# Reading Mutations in a Minibinder for IscA

The target is the Fe-S cluster assembly iron-binding protein IscA from Actinomycetes.

Target sequence: MLTLTPNASTIVKTIADQSAQESETAQADQVGLRISSEESTPEEFTVATADAPAEGDEVVESEGARVFLSETASTVLADKVLDAQVDEAGAVTFQLGELAE

Starting binder sequence: SKKSYFRTFKYEFDFAEEAKNPKKAKKLFKRMRKLVKKNLGKKESKKMIKKIDKYEKKYKKLVKKGEGGLEKLLRRMFLDLIAALLAYRNNQ

This is the structural model for those sequences.
Amino acid sequence: MLTLTPNASTIVKTIADQSAQESETAQADQVGLRISSEESTPEEFTVATADAPAEGDEVVESEGARVFLSETASTVLADKVLDAQVDEAGAVTFQLGELAE
Amino acid sequence: SKKSYFRTFKYEFDFAEEAKNPKKAKKLFKRMRKLVKKNLGKKESKKMIKKIDKYEKKYKKLVKKGEGGLEKLLRRMFLDLIAALLAYRNNQ
């Protein structure tokens, strides 16, 4: 199961909350960040907000953040960590990897 | 501890609609104030709301002058919010 760092949880929740407030039909507690990939290129991830998980998605909840993983992405990311930070250029950078102790 | 990673991707907030439509931008500023009040303490909220007020004034000036940079301004505001949220969380 994918693990979120505290920074990633805060950032994902903030992105999802903003997206939920834009939508007339999305419930604020259902919106999350969806990470998906195709079976042909399983490590080429697409990331976007989603109003709800798609059928078959794994749902990862951490400190109010929701991440939806497509079946392929769920397999690839099962033992990985999602981290995030904001940069001085004005973008959020997400990193997928492992934490060293 | 030091992280190692195998994928990095960037996410940029899409404020193109708010940059083109002042009514949608007004809704964005309202949503930002709600997020601040929900997620920060009283002092931190007051400070961030003052920043949001300044960003909204800058937005209105740029629109009045017909100048660009509206989307970049809105992204900077949201990044200031995220920085405040992270700082608040880390001090709890």

All structures and binding effects here are predictions drawn from computer-built interfaces, not measurements.

## Tyr11→Trp

What does Tyr11→Trp, in the binder's first strand, do to the starting design?

Result: The mutation is predicted to be tolerated. Tryptophan keeps tyrosine's contacts with target Ile15 and Phe94 and its backbone hydrogen bond to Val92, and also reaches target Leu33, Ala48 and Thr49. Binder Lys10 loses its salt bridge to target Asp87, possibly offsetting the gain. The starting sequence remains the working design, which changes only when a variant improves on it.

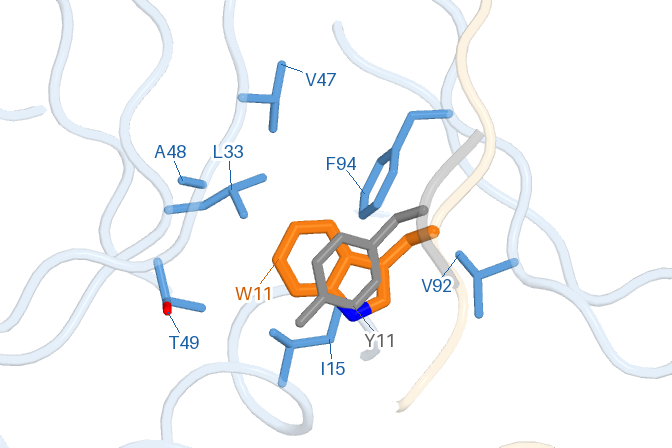
Tyr11→Trp near target Ile15, Leu33 and Phe94, with the old side chain gray, the new one orange and target residues blue. In every panel, a dashed line is a polar contact in that particular model; the text counts only contacts that most of the models share.

## Leu86→Asp

How does Leu86→Asp fare in the binder's fourth helix?

Result: By the model, this variant is far less likely to bind. Leucine rests against target Asn7, Thr10 and Ile11, whereas the aspartate variant cannot be placed reliably. The cost of burying a charge there is a likely cause.

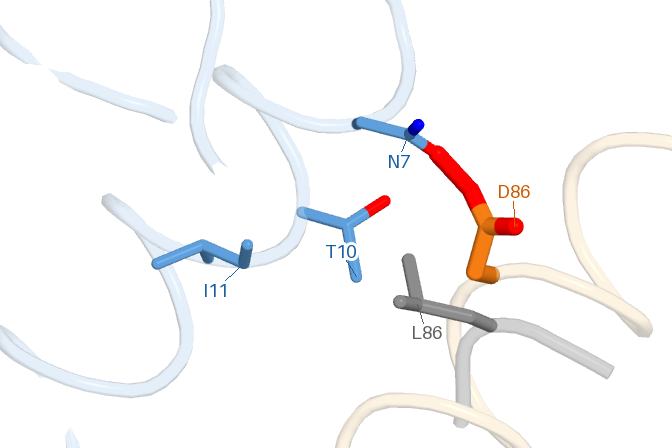
Leu86→Asp beside target Asn7, Thr10 and Ile11.

## Thr8→Asn

Does Thr8→Asn, in the first strand, change the prediction?

Result: Predicted affinity is about the same. Threonine lies against target Gln95, while asparagine only grazes it and Phe94. Nearby contacts shift both ways, and threonine's packing appears dispensable.

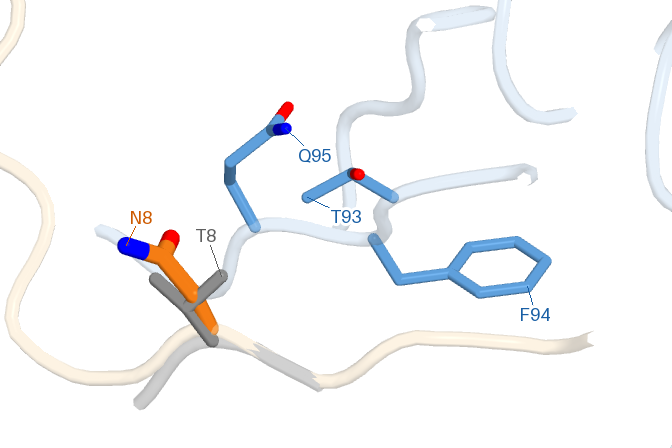
Thr8→Asn beside target Thr93, Phe94 and Gln95.

## Tyr5→Leu, Phe13→Glu and Phe15→Thr

What follows when Tyr5→Leu in the first strand joins Phe13→Glu and Phe15→Thr in the adjoining loop?

Result: The modelled interface deteriorates sharply, leaving no dependable arrangement. Beforehand, Tyr5 meets target Gln95, Phe13 covers target Ile15 and Val92, and Phe15 brushes target Gln18. Glutamate facing a hydrophobic patch is a plausible problem, but no mutation is tested alone.

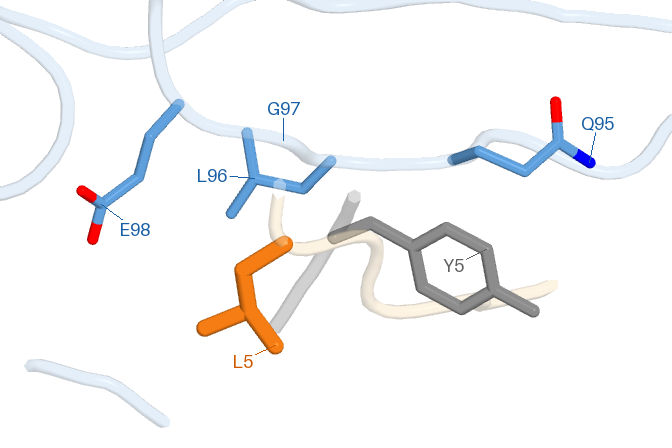
Tyr5→Leu near target Gln95, Leu96 and Glu98.

## Arg89→Lys

What is the effect of Arg89→Lys in the fourth helix?

Result: The binder is about as likely to bind, by the model. Arginine touches target Pro6, hydrogen-bonds to Thr10 and forms a salt bridge with Glu63; lysine simply leans on Thr10. New contacts, including a hydrogen bond from binder Asn39 to target Lys13, may compensate.

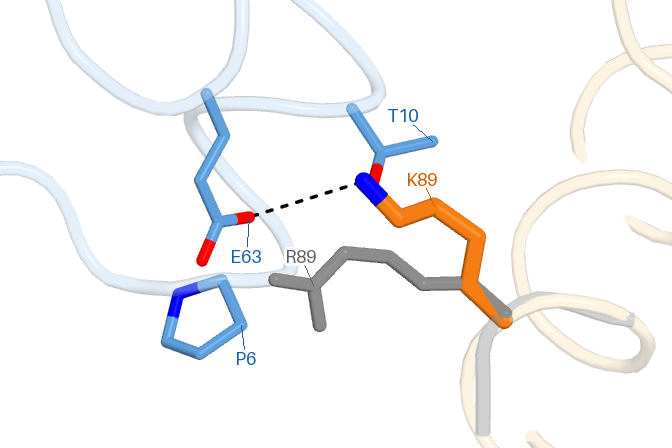
Arg89→Lys with target Pro6, Thr10 and Glu63.

## Arg89→Ile

What about Arg89→Ile, which removes the charge at that position?

Result: This too is predicted to be tolerated. Isoleucine retains only the contact with target Pro6, and nothing is gained elsewhere, suggesting that arginine's polar bonds contribute little net benefit in this design.

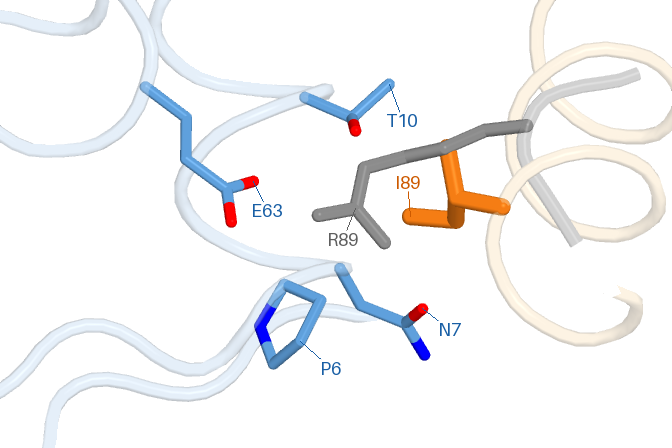
Arg89→Ile with target Pro6, Asn7, Thr10 and Glu63.

## Lys3→Tyr

How does the binder respond to Lys3→Tyr at the start of its first strand?

Result: Predicted affinity is higher, and Tyr3 enters the working design. Lysine's salt bridge to target Asp83 gives way to ring packing against target Thr5, Val81 and Leu99, while binder Tyr5 settles against Asp83. Covering this largely nonpolar patch seems to outweigh the losses, which include binder Arg7's salt bridge to target Glu43.

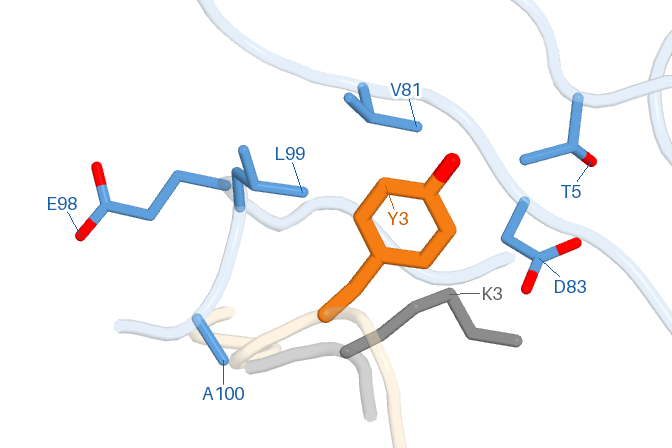
Lys3→Tyr among target Thr5, Val81, Asp83 and Leu99.

## Thr8→Phe, Leu79→Met and Ile82→Val

What comes of combining Thr8→Phe in the strand with Leu79→Met and Ile82→Val in the fourth helix?

Result: The combination is predicted to be severely damaging, and the complex becomes uncertain. In the working design, Thr8 contacts target Gln95, Leu79 meets target Val86 and Gly90, and Ile82 nestles among target Ile11, Thr14 and Val86. Valine could leave a cavity or the other replacements could fit poorly; their effects cannot be separated.

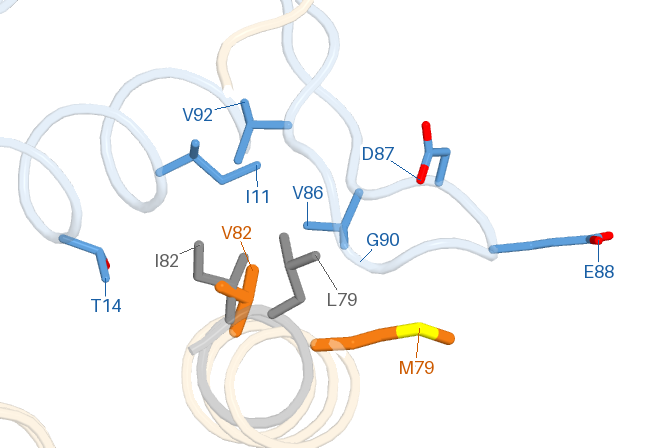
Leu79→Met and Ile82→Val near target Ile11, Thr14, Val86 and Gly90.

## Leu28→Ser

Does Leu28→Ser in the second helix matter?

Result: The modelled interface holds steady. Both side chains merely skim target Gln18, so there is probably little to lose. Elsewhere, binder Phe6 regains contact with target Leu77, and binder Arg89 loses its hydrogen bond to target Thr10.

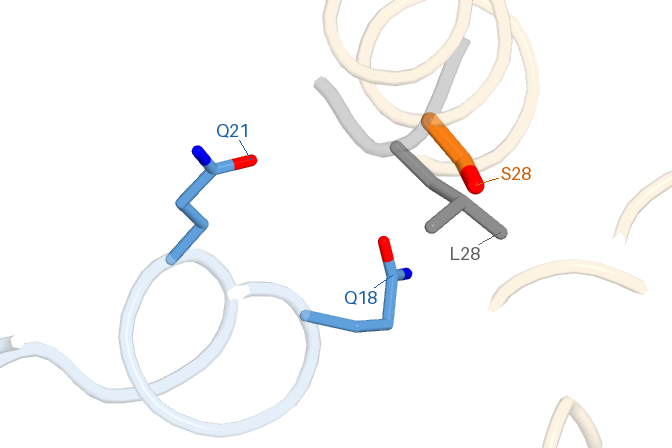
Leu28→Ser near target Gln18 and Gln21.

## Phe9→Tyr, Tyr11→Met and Arg31→Ser

How do Phe9→Tyr and Tyr11→Met in the strand fare alongside Arg31→Ser in the second helix?

Result: Together they leave predicted affinity essentially unchanged. Tyr9 stays against target Val47, trading packing with Phe94 and Leu96 for contact with Phe45 and a hydrogen bond to its backbone. Met11 still covers target Ile15 and Phe94, and Ser31 adds a hydrogen bond to target Gln18. Backbone bonds to target Val92 and Phe94 persist, which may explain the tolerance.

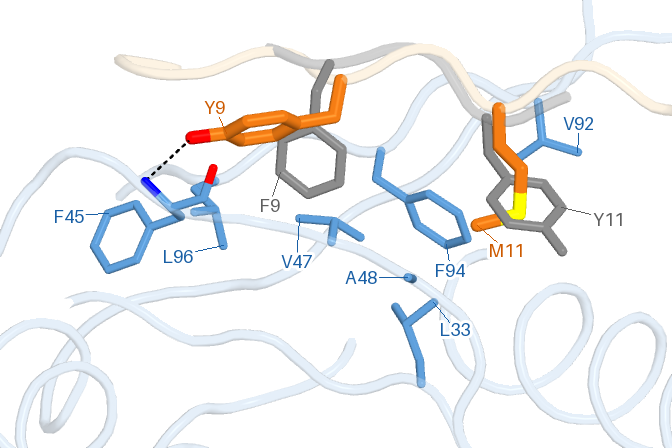
Phe9→Tyr and Tyr11→Met near target Phe45, Val47, Val92 and Phe94.

## Phe13→Val, Ile82→His and Arg89→Leu

What happens with Phe13→Val in the loop plus Ile82→His and Arg89→Leu in the fourth helix?

Result: Binding is much less likely, by the model, which finds no convincing placement. The original residues touch target Ile15 (from Phe13), Ile11, Thr14 and Val86 (from Ile82), and Pro6, Thr10 and Glu63 (from Arg89). Polar histidine in a mostly hydrophobic site is a reasonable suspect, though this variant cannot establish that.

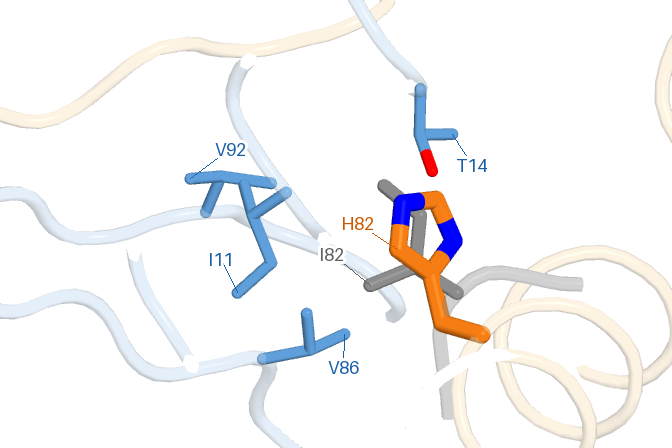
Ile82→His among target Ile11, Thr14, Val86 and Val92.

## Leu85→Arg

What does Leu85→Arg do in the fourth helix?

Result: The modelled interface improves, so the working design takes on Arg85. Leucine hardly reaches target Thr10 and Thr14. Arginine lies along Thr14, hydrogen-bonds to it and forms a salt bridge with target Asp17. A long, positive side chain apparently suits this polar stretch of helix, even though binder Arg89 loses its hydrogen bond to target Thr10.

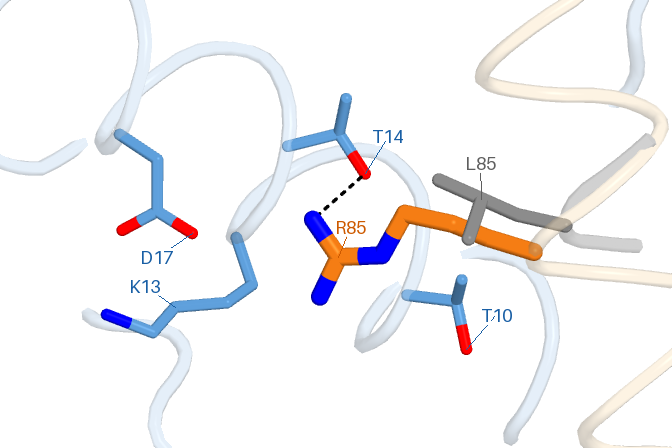
Leu85→Arg beside target Thr10, Lys13, Thr14 and Asp17.

## Tyr3→Ser

Where does Tyr3→Ser, in the first strand, leave the design?

Result: Predicted affinity is lower. Serine makes no lasting contact in place of the ring's packing against target Thr5, Val81 and Leu99, and binder Lys2 loses its backbone bond to target Ala100. This supports the idea that tyrosine anchors the strand's end.

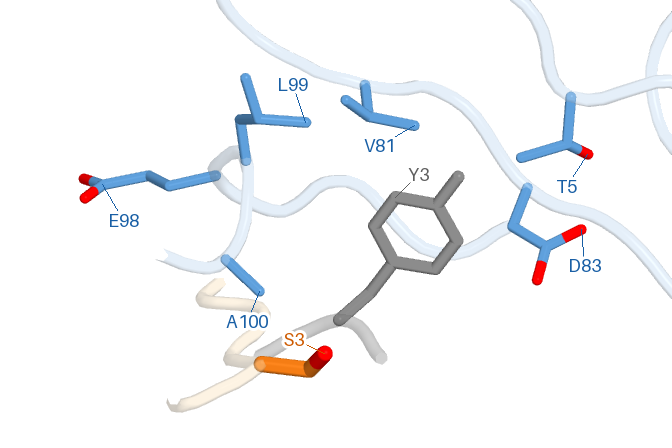
Tyr3→Ser near target Thr5, Val81 and Leu99.

## Arg31→Asp

How does the charge reversal Arg31→Asp play out in the second helix?

Result: The model predicts that it is tolerated. Arginine touches target Gln21 and Glu22, while aspartate keeps only Gln21. Charge at this position seems to matter little, despite the acidic neighbour.

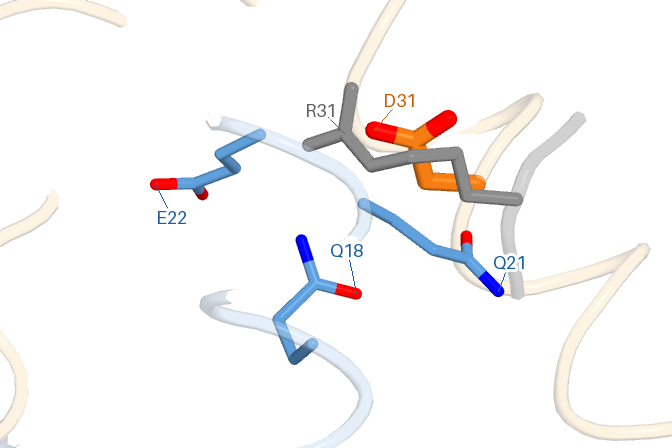
Arg31→Asp near target Gln18, Gln21 and Glu22.

## Arg89→Tyr

What is predicted for Arg89→Tyr in the fourth helix?

Result: The modelled interface deteriorates greatly. Arginine's packing with target Pro6 and salt bridge to Glu63 give way to glancing contact with Pro6 and Thr10. Since isoleucine is tolerated earlier, lost charge alone is an unlikely explanation. The ring may fit poorly, or the position may matter more in the current working design.

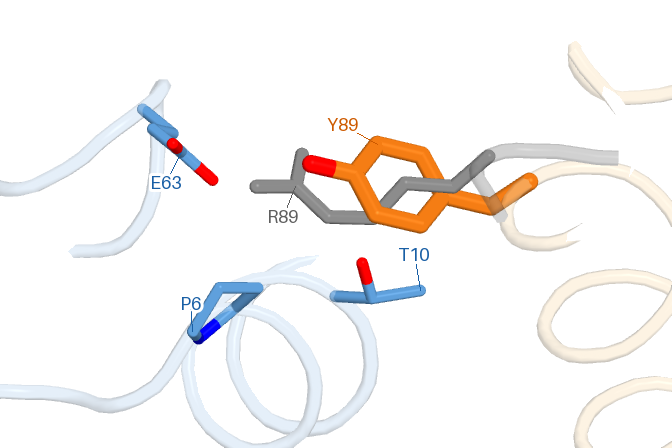
Arg89→Tyr with target Pro6, Thr10 and Glu63.

## Arg89→Phe

How does Arg89→Phe, a ring without the hydroxyl, compare with the working design?

Result: It is predicted to be damaging, though less so than tyrosine. Phenylalanine loses the salt bridge and only brushes target Pro6, Thr10 and Glu63, while binder Arg85 shifts its packing from target Thr14 to Thr10. Aromatic shape again looks unsuitable, but the contacts do not explain the gap between the rings.

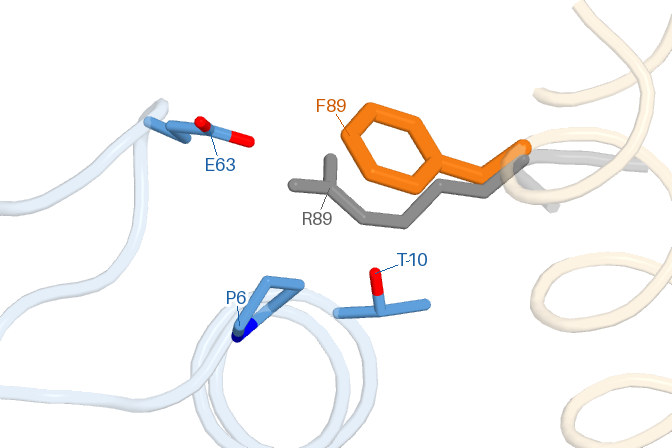
Arg89→Phe with target Pro6, Thr10 and Glu63.

## Leu79→Gln

What follows from Leu79→Gln in the fourth helix?

Result: This variant is less likely to bind, by the model. Glutamine keeps leucine's contacts with target Val86 and Gly90 and adds a hydrogen bond to the Gly90 backbone. That bond may not repay the cost of stripping water from the amide.

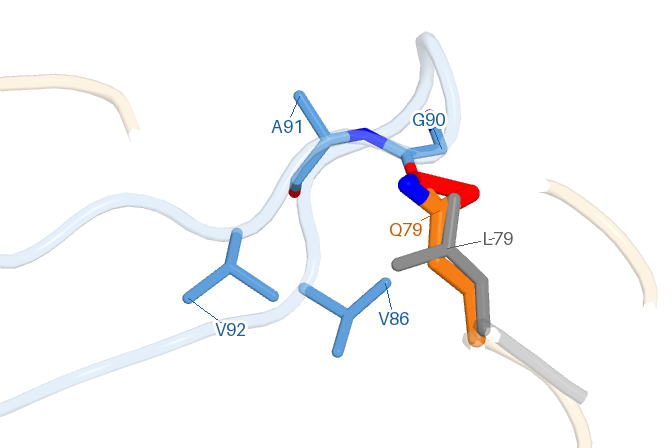
Leu79→Gln beside target Val86 and Gly90.

## Lys2→Asn, Leu35→Ile and Leu79→Ala

What is the joint effect of Lys2→Asn near the amino terminus, Leu35→Ile in the second helix and Leu79→Ala in the fourth?

Result: The set is predicted to be advantageous, and all three join the working design. Asn2 keeps the backbone bond to target Ala100 but drops contact with Leu99. Ile35 keeps target Asp17 and releases Gln21. Ala79 meets target Glu88 instead of Val86 and Gly90, and binder Arg76 now reaches target Ala89. A smaller residue might let the helix settle against that target loop, but no single mutation can be credited.

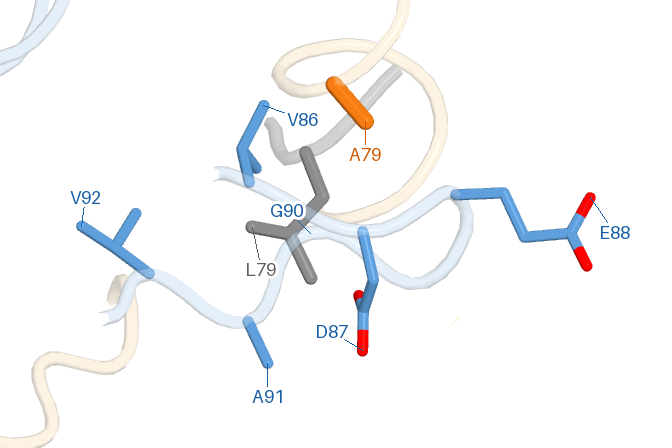
Leu79→Ala near target Val86, Glu88 and Gly90.

## Asn2→Trp

What does Asn2→Trp do just ahead of the first strand?

Result: Predicted affinity falls. Tryptophan lies against target Val81, but the backbone bond to Ala100 disappears. Binder Tyr3 loses target Thr5 and Val81, and binder Phe9 loses target Phe45. The large ring appears to displace its neighbour from a useful site.

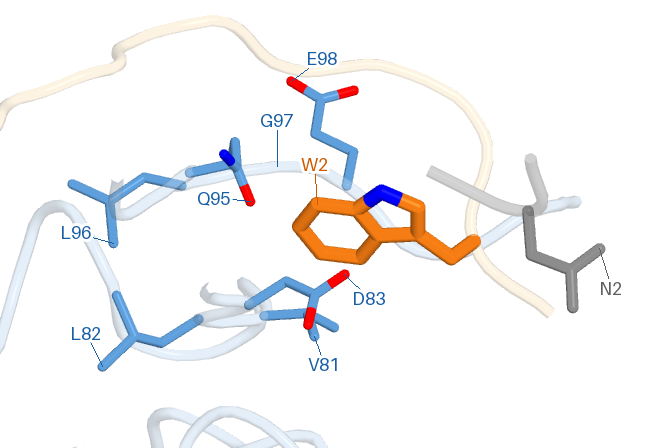
Asn2→Trp near target Val81, Asp83 and Gln95.

## What the predictions favor against IscA

The best design carries Lys2→Asn, Lys3→Tyr, Leu35→Ile, Leu79→Ala and Leu85→Arg. By the model, it is far more likely to bind than the starting design, and its interface is predicted with confidence.

Final binder sequence: SNYSYFRTFKYEFDFAEEAKNPKKAKKLFKRMRKIVKKNLGKKESKKMIKKIDKYEKKYKKLVKKGEGGLEKLLRRMFADLIAARLAYRNNQ

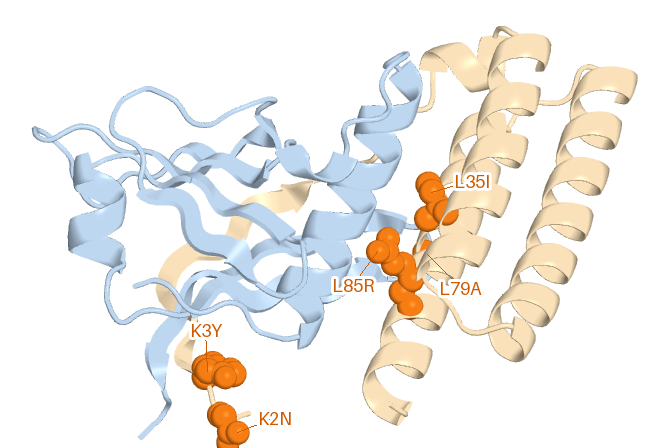
The final complex, with the target pale blue, the binder pale orange and side chains that differ from the start as orange spheres.

The predictions favor a binder strand that pairs backbone to backbone with the target from Val92 to Ala100 and lays large side chains over the adjacent hydrophobic surface. Tyrosine at binder position 3 outperforms both lysine and serine. Binder Phe6, Phe9, Tyr11 and Phe13 continue that packing, and position 11 also accepts tryptophan or, in a combined variant, methionine.

The fourth helix supplies the other main contact surface. Here the model favors hydrophobic Ile82 and Leu86 against the target helix around Thr10 and Ile11, with Arg85 reaching target Thr14 and Asp17. Alanine at binder position 79 belongs to the best design, although its support, like that for Phe13 and Ile82, comes only from combined mutations. Binder positions 8, 28 and 31 accept the polar replacements tried singly.

The predictions argue against aspartate at binder position 86, glutamine at 79, aromatic rings at 89, serine at 3 and tryptophan at 2. Across these variants, an added contact seems to help only when it suits the local surface and is worth more than what it displaces.